Scientist: The target is a blue (type 1) copper domain-containing protein from Streptomycetaceae.

Target sequence: MTVTETEYGLKLSRSSFTPGTYTFVADNAGHITHALSIDGPGVEDARTKDIQGGQMAPLTVTLKKGTYDLYCPVPGHKALGMDKRIEVG

Starting nanobody, numbered sequentially: QVQLVESGGGMVQPGGSLRLSCAASGFKFSRSGMHWVRRAPGKGPEWVSTIGGRGGEPSYADSVEGRFTISRDNAKNTLYLQMNSLKPEDTALYYCAKRGDSDDTDSRVYWGQGTQVTVSS

Colleague: All structures and binding outcomes here are computational estimates, and none has been measured.

Scientist: What happens with H35→Y in the binder's CDR1, plus R99→G and V109→L in CDR3?

Colleague: This mutant is predicted to diminish binding greatly. In the starting design, our template, H35 rests against target A79 and L80, and V109 against Y8 and L80. Binder R99 hydrogen-bonds to the target's K78 backbone, lies along L80 and G81, and forms a salt bridge with D83. Glycine cannot do that work, but the mutant has no reliable pose and the three effects cannot be separated.

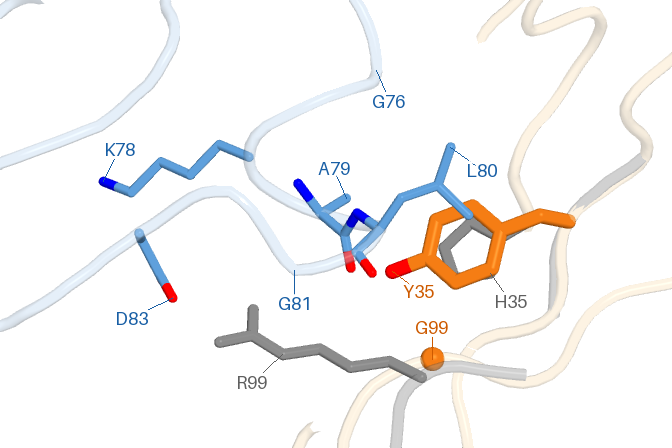
R99→G and H35→Y on the template's pose near target K78, A79, L80 and D83, with old side chains gray, new ones orange and target residues blue. Throughout, dashed lines are the polar contacts of just the one model drawn; the description keeps to bonds found in a majority of the models.

Scientist: What about R99→K alone?

Colleague: It is predicted to diminish binding sharply, leaving no dependable pose. Lysine keeps the positive charge, so in this template charge alone seems insufficient. Arginine's broad guanidinium group may be better at reaching both target D83 and the K78 backbone.

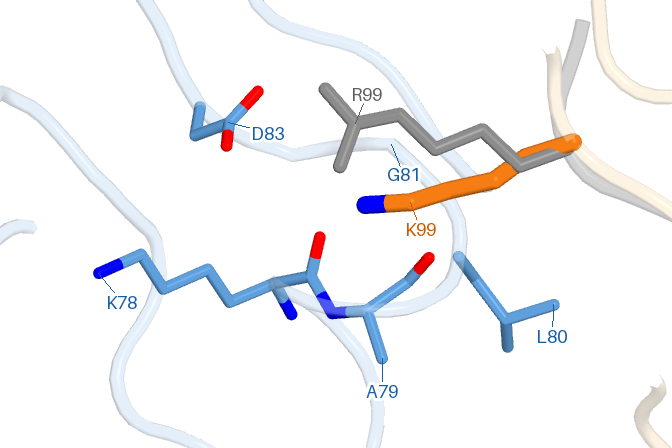
R99→K overlaid on the template's pose beside target K78, L80 and D83.

Scientist: And A97→G, at the base of CDR3?

Colleague: Predicted binding is greatly diminished. Binder A97 only grazes target L80, and the mutant cannot be placed with confidence. So small a contact hardly explains the loss, though glycine might also loosen the loop's base.

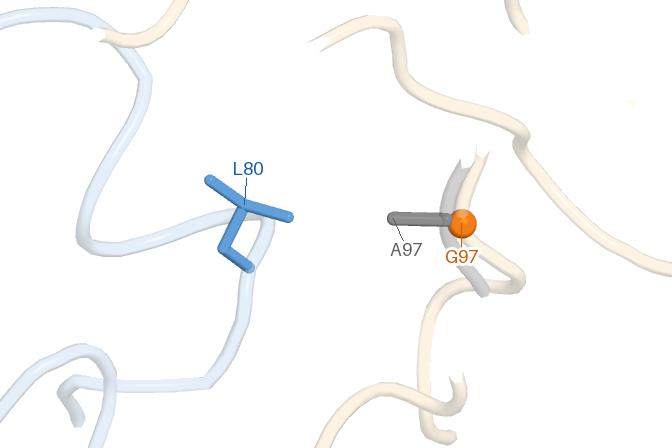
A97→G on the template's pose next to target L80.

Scientist: How do A97→L, R99→L and V109→Y fare together?

Colleague: They are expected to diminish binding severely, and no trustworthy pose emerges. All three new side chains could in principle suit the nonpolar surface of target Y8 and L80, but leucine cannot replace binder R99's hydrogen bond or salt bridge. That loss or crowding could be responsible.

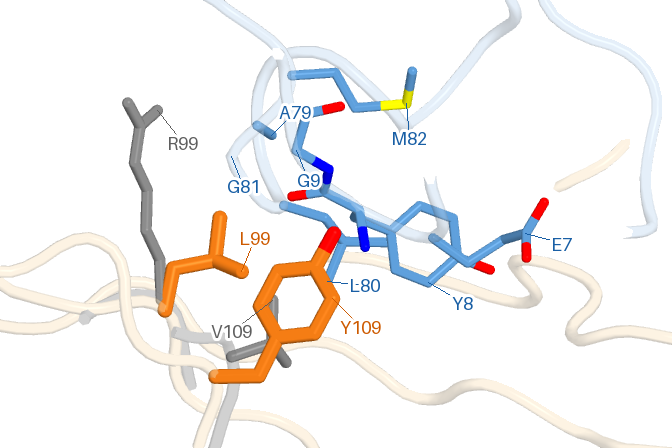
R99→L and V109→Y on the template's pose near target Y8, A79 and L80.

Scientist: What does A97→Y do by itself?

Colleague: It is predicted to boost binding, and this mutant becomes the template. Where alanine just reaches target L80, tyrosine packs against both Y8 and L80 and hydrogen-bonds to the L80 backbone. Binder V109 loses its packing on target Y8, but a ring that fills the space and adds a polar anchor apparently outweighs that.

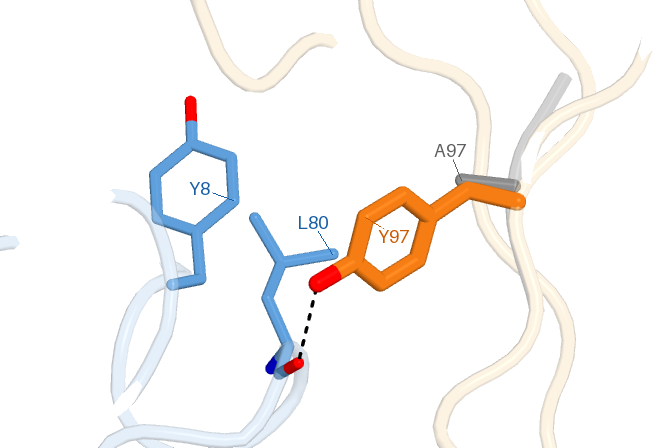
A97→Y with target Y8 and L80.

Scientist: What comes of E57→T in CDR2 with R108→G in CDR3?

Colleague: Predicted binding is essentially unchanged, so the template stays. Neither position has a stable contact with the target before or after, which probably explains why removing these charges matters little.

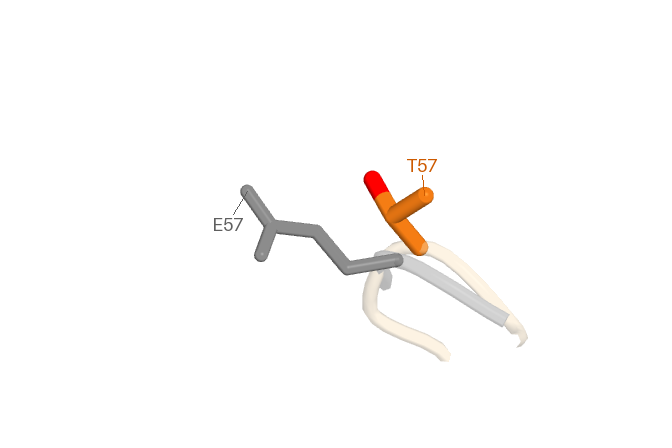
E57→T, with no target residue near enough to draw.

Scientist: Suppose we combine G55→T in CDR2 with T105→D and V109→P in CDR3?

Colleague: That is predicted to boost binding greatly, and all three enter the template. Binder position 105, previously without a steady partner, now forms a salt bridge with target K84. Proline gives up valine's faint contacts with target Y8 and L80, and position 55 stays out of contact. The charge pair may help, and proline may stiffen the loop, but no mutation is tested alone.

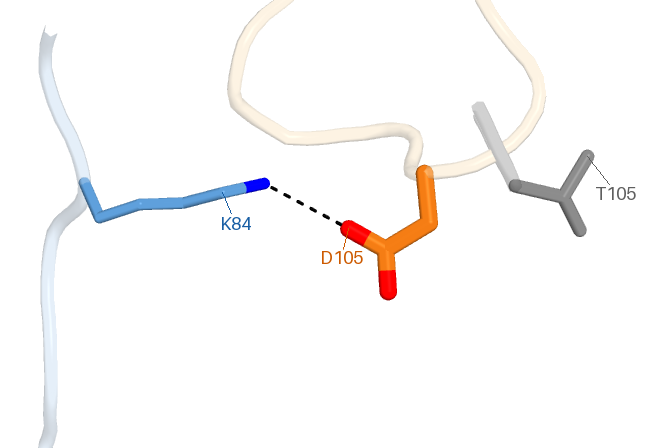
T105→D with target K84.

Scientist: How about H35→R with S102→Q in CDR3?

Colleague: The pair is predicted to diminish binding steeply, with no reliable pose. In the template, H35 sits against target A79 and L80, while S102 brushes D83 and K84. A long, charged arginine seems poorly suited to that nonpolar pair, although glutamine may contribute too.

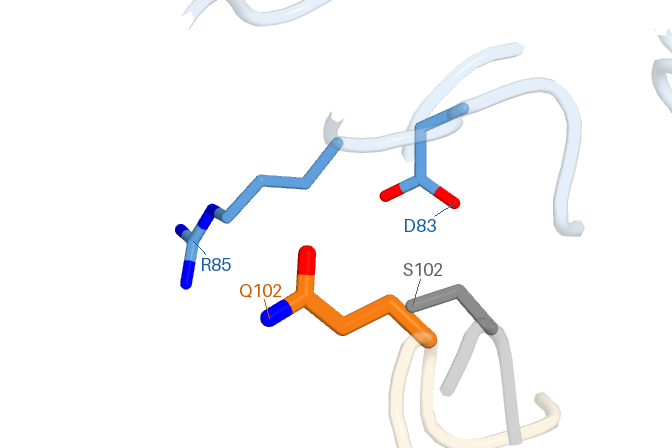
S102→Q on the template's pose near target D83 and R85.

Scientist: And R99→K together with its CDR3 neighbor, G100→K?

Colleague: Binding is predicted to stay about level, and the template is kept. Binder K99 loses arginine's hydrogen bond and salt bridge and only skims target A79, L80 and G81, while K100 puts a like charge near target K84. Elsewhere, binder D103 gains a backbone hydrogen bond with target K84, and D105 meets target K11. These gains, or the improved template, may cushion a substitution that is costly in the starting design.

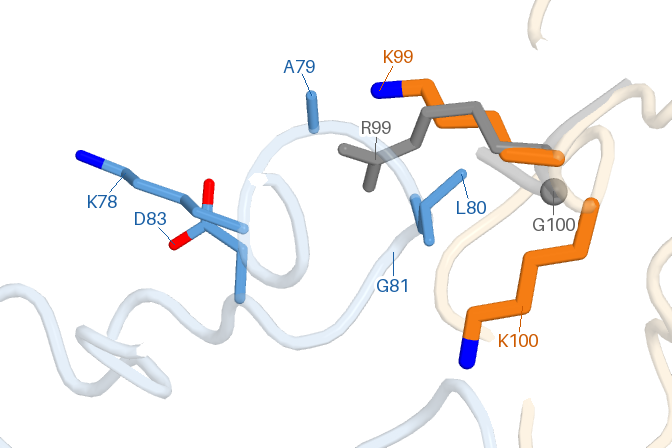
R99→K and G100→K with target K78, A79, L80, G81 and D83.

Scientist: What follows from H35→R, S102→H and D105→Y?

Colleague: Greatly diminished binding is the prediction, without a credible pose. Arginine again replaces the histidine facing target A79 and L80, position 102 grows beside target D83, and tyrosine cannot keep the salt bridge to K84. Both mutants carrying H35→R fare badly, but both also alter S102, so the cause remains open.

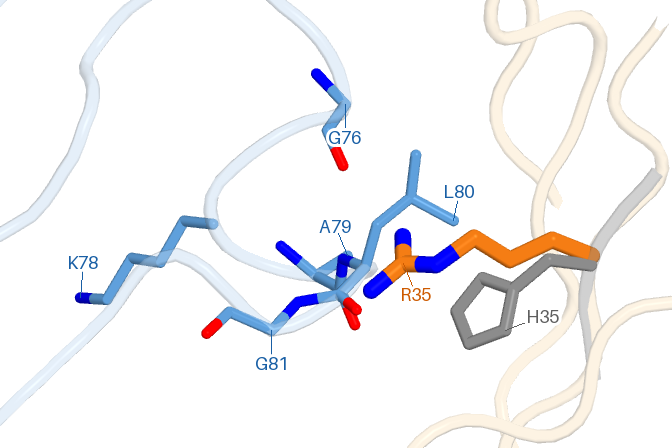
H35→R on the template's pose near target G76, A79 and L80.

Scientist: What if Y97→A accompanies R108→H?

Colleague: This is predicted to diminish binding. Alanine gives up tyrosine's packing and hydrogen bond, retaining just a light touch on target L80, while position 108 still has no steady partner. Binder W47 and D104 gain backbone hydrogen bonds with target Y8 and K84 respectively, and P109 settles against Y8. Those gains seem not to make up for the missing ring.

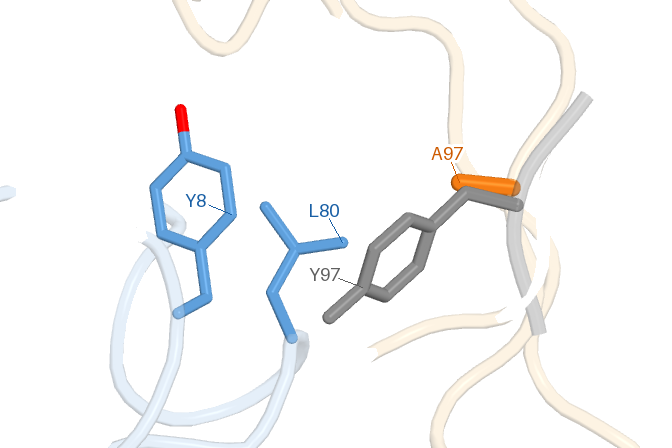
Y97→A with target Y8 and L80.

Scientist: How does H35→W do alone?

Colleague: It is predicted to diminish binding heavily, and its pose is uncertain. Here the effect belongs to position 35. Histidine fits against A79 and L80 on the target's helix, and tryptophan's double ring is probably too large for that space.

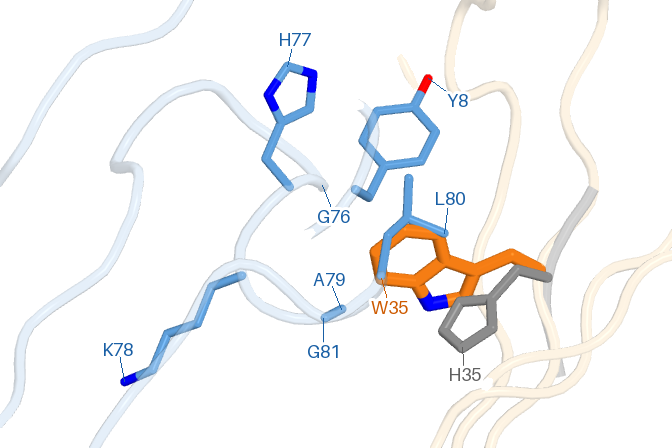
H35→W on the template's pose near target Y8, G76, A79 and L80.

Scientist: And T50→S in CDR2?

Colleague: No real change in binding is predicted, so the template keeps threonine. Both side chains make only glancing contact with target A79, suggesting that the extra methyl group contributes little.

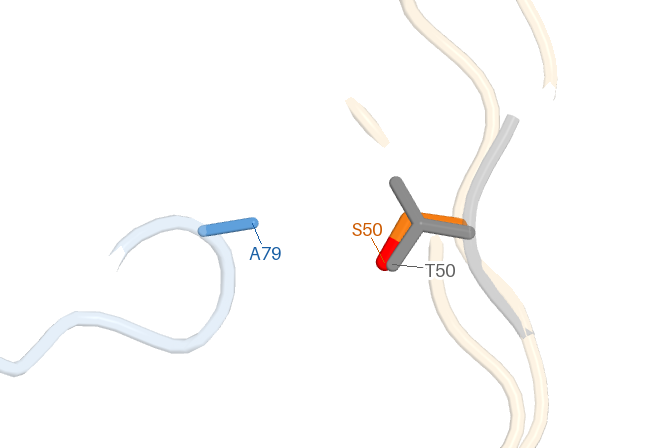
T50→S beside target A79.

Scientist: What about G52→E in CDR2 with D106→T in CDR3?

Colleague: Together they are predicted to boost binding, and both join the template. Neither position contacts the target steadily before or after, but binder S102 gains a hydrogen bond to target D83. The loops may settle differently, though the contacts do not reveal which mutation matters.

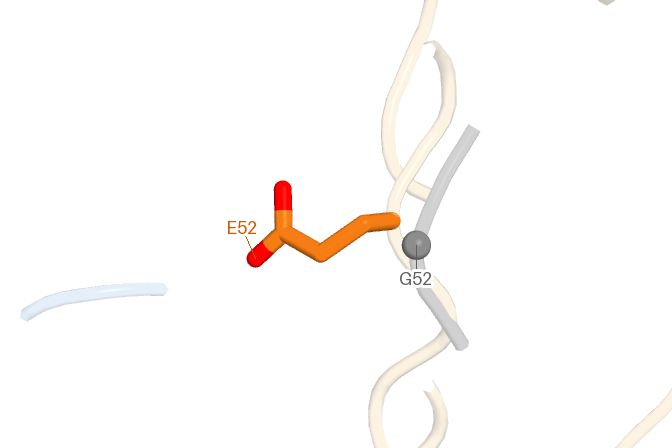
G52→E, with no target residue close enough to show.

Scientist: Where do Y97→A, R99→K and D104→E, all in CDR3, lead?

Colleague: They are predicted to diminish binding drastically, with no dependable pose. The mutant loses the tyrosine lying against target Y8 and L80, along with the arginine that now bonds to the K78 and A79 backbones and pairs with D83. Binder D104 has no stable contact to lose, so disturbing two anchors at once is the likelier explanation.

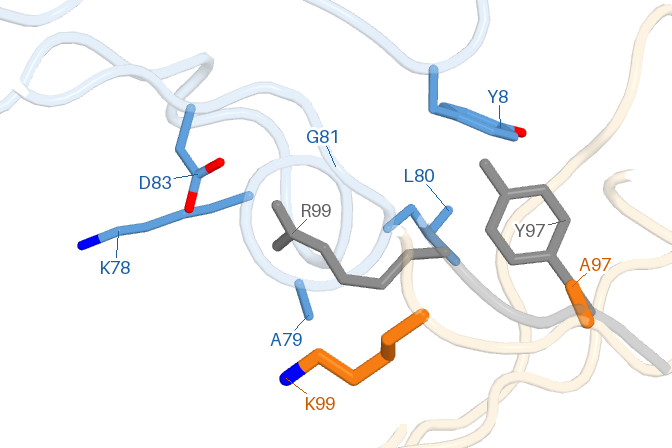
R99→K and Y97→A on the template's pose near target Y8, K78, L80 and D83.

Scientist: And T50→D, Y97→N and R99→E?

Colleague: Computed binding is greatly diminished, and the mutant cannot be placed reliably. Glutamate would face target D83 with a like charge, asparagine lacks the ring that covers Y8 and L80, and aspartate would bring a charge near nonpolar A79. Any of these could contribute.

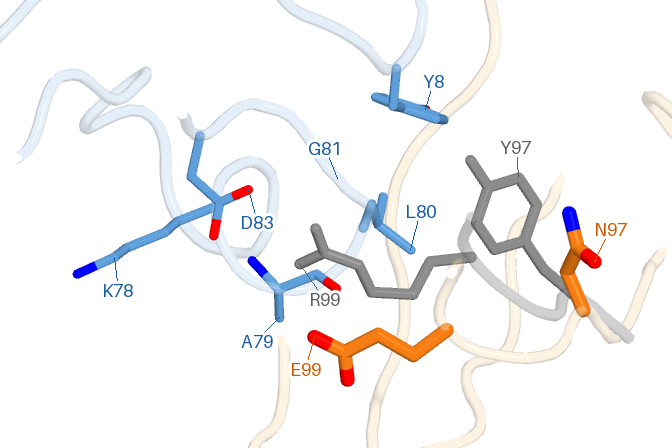
R99→E and Y97→N on the template's pose near target Y8, L80 and D83.

Scientist: Which design comes out best overall?

Colleague: The template carrying G52→E, G55→T, A97→Y, T105→D, D106→T and V109→P. Together these are predicted to boost binding greatly over the start, with a confidently modelled interface.

Its sequence is: QVQLVESGGGMVQPGGSLRLSCAASGFKFSRSGMHWVRRAPGKGPEWVSTIEGRTGEPSYADSVEGRFTISRDNAKNTLYLQMNSLKPEDTALYYCYKRGDSDDDTSRPYWGQGTQVTVSS

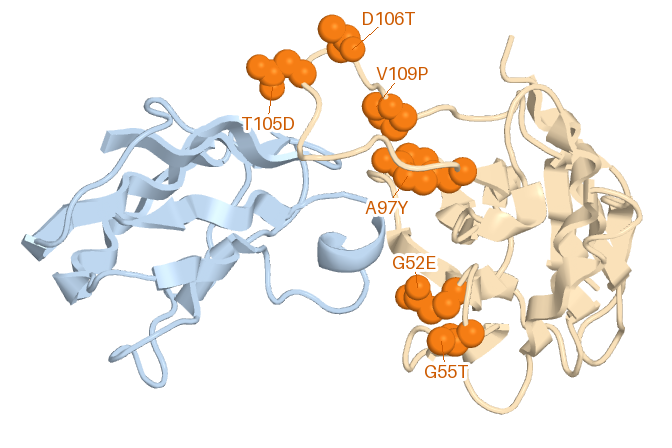
The whole final complex, with the target pale blue, the binder pale orange and side chains that differ from the start as orange spheres.

Scientist: So what does this target want from a binder?

Colleague: The predictions favor nonpolar and aromatic side chains around target Y8 and L80. Binder V37 and Y97 contact both, with Y97 also bonding to the L80 backbone, and a compact H35 covers A79 and L80. From the framework, W111 meets target Y8, P45 meets E7, Y8 and I32, and W47 meets P75, G76 and L80, although no mutant tests the framework positions.

Beside that patch, the predictions favor polar partners. Binder R99 bonds to the target's helix backbone and pairs with D83, while a small S102 hydrogen-bonds to D83 and K84. An acidic residue at binder position 105 belongs to a favorable combination, though its salt bridge is not among the final contacts.

The predictions argue against bulky replacements for H35, glycine or alanine at 97, and giving up R99, where even lysine is tolerated in only one setting. Binder positions 50, 57 and 108 appear more forgiving, while loop positions without direct contacts may still matter by shaping how CDR3 meets the target.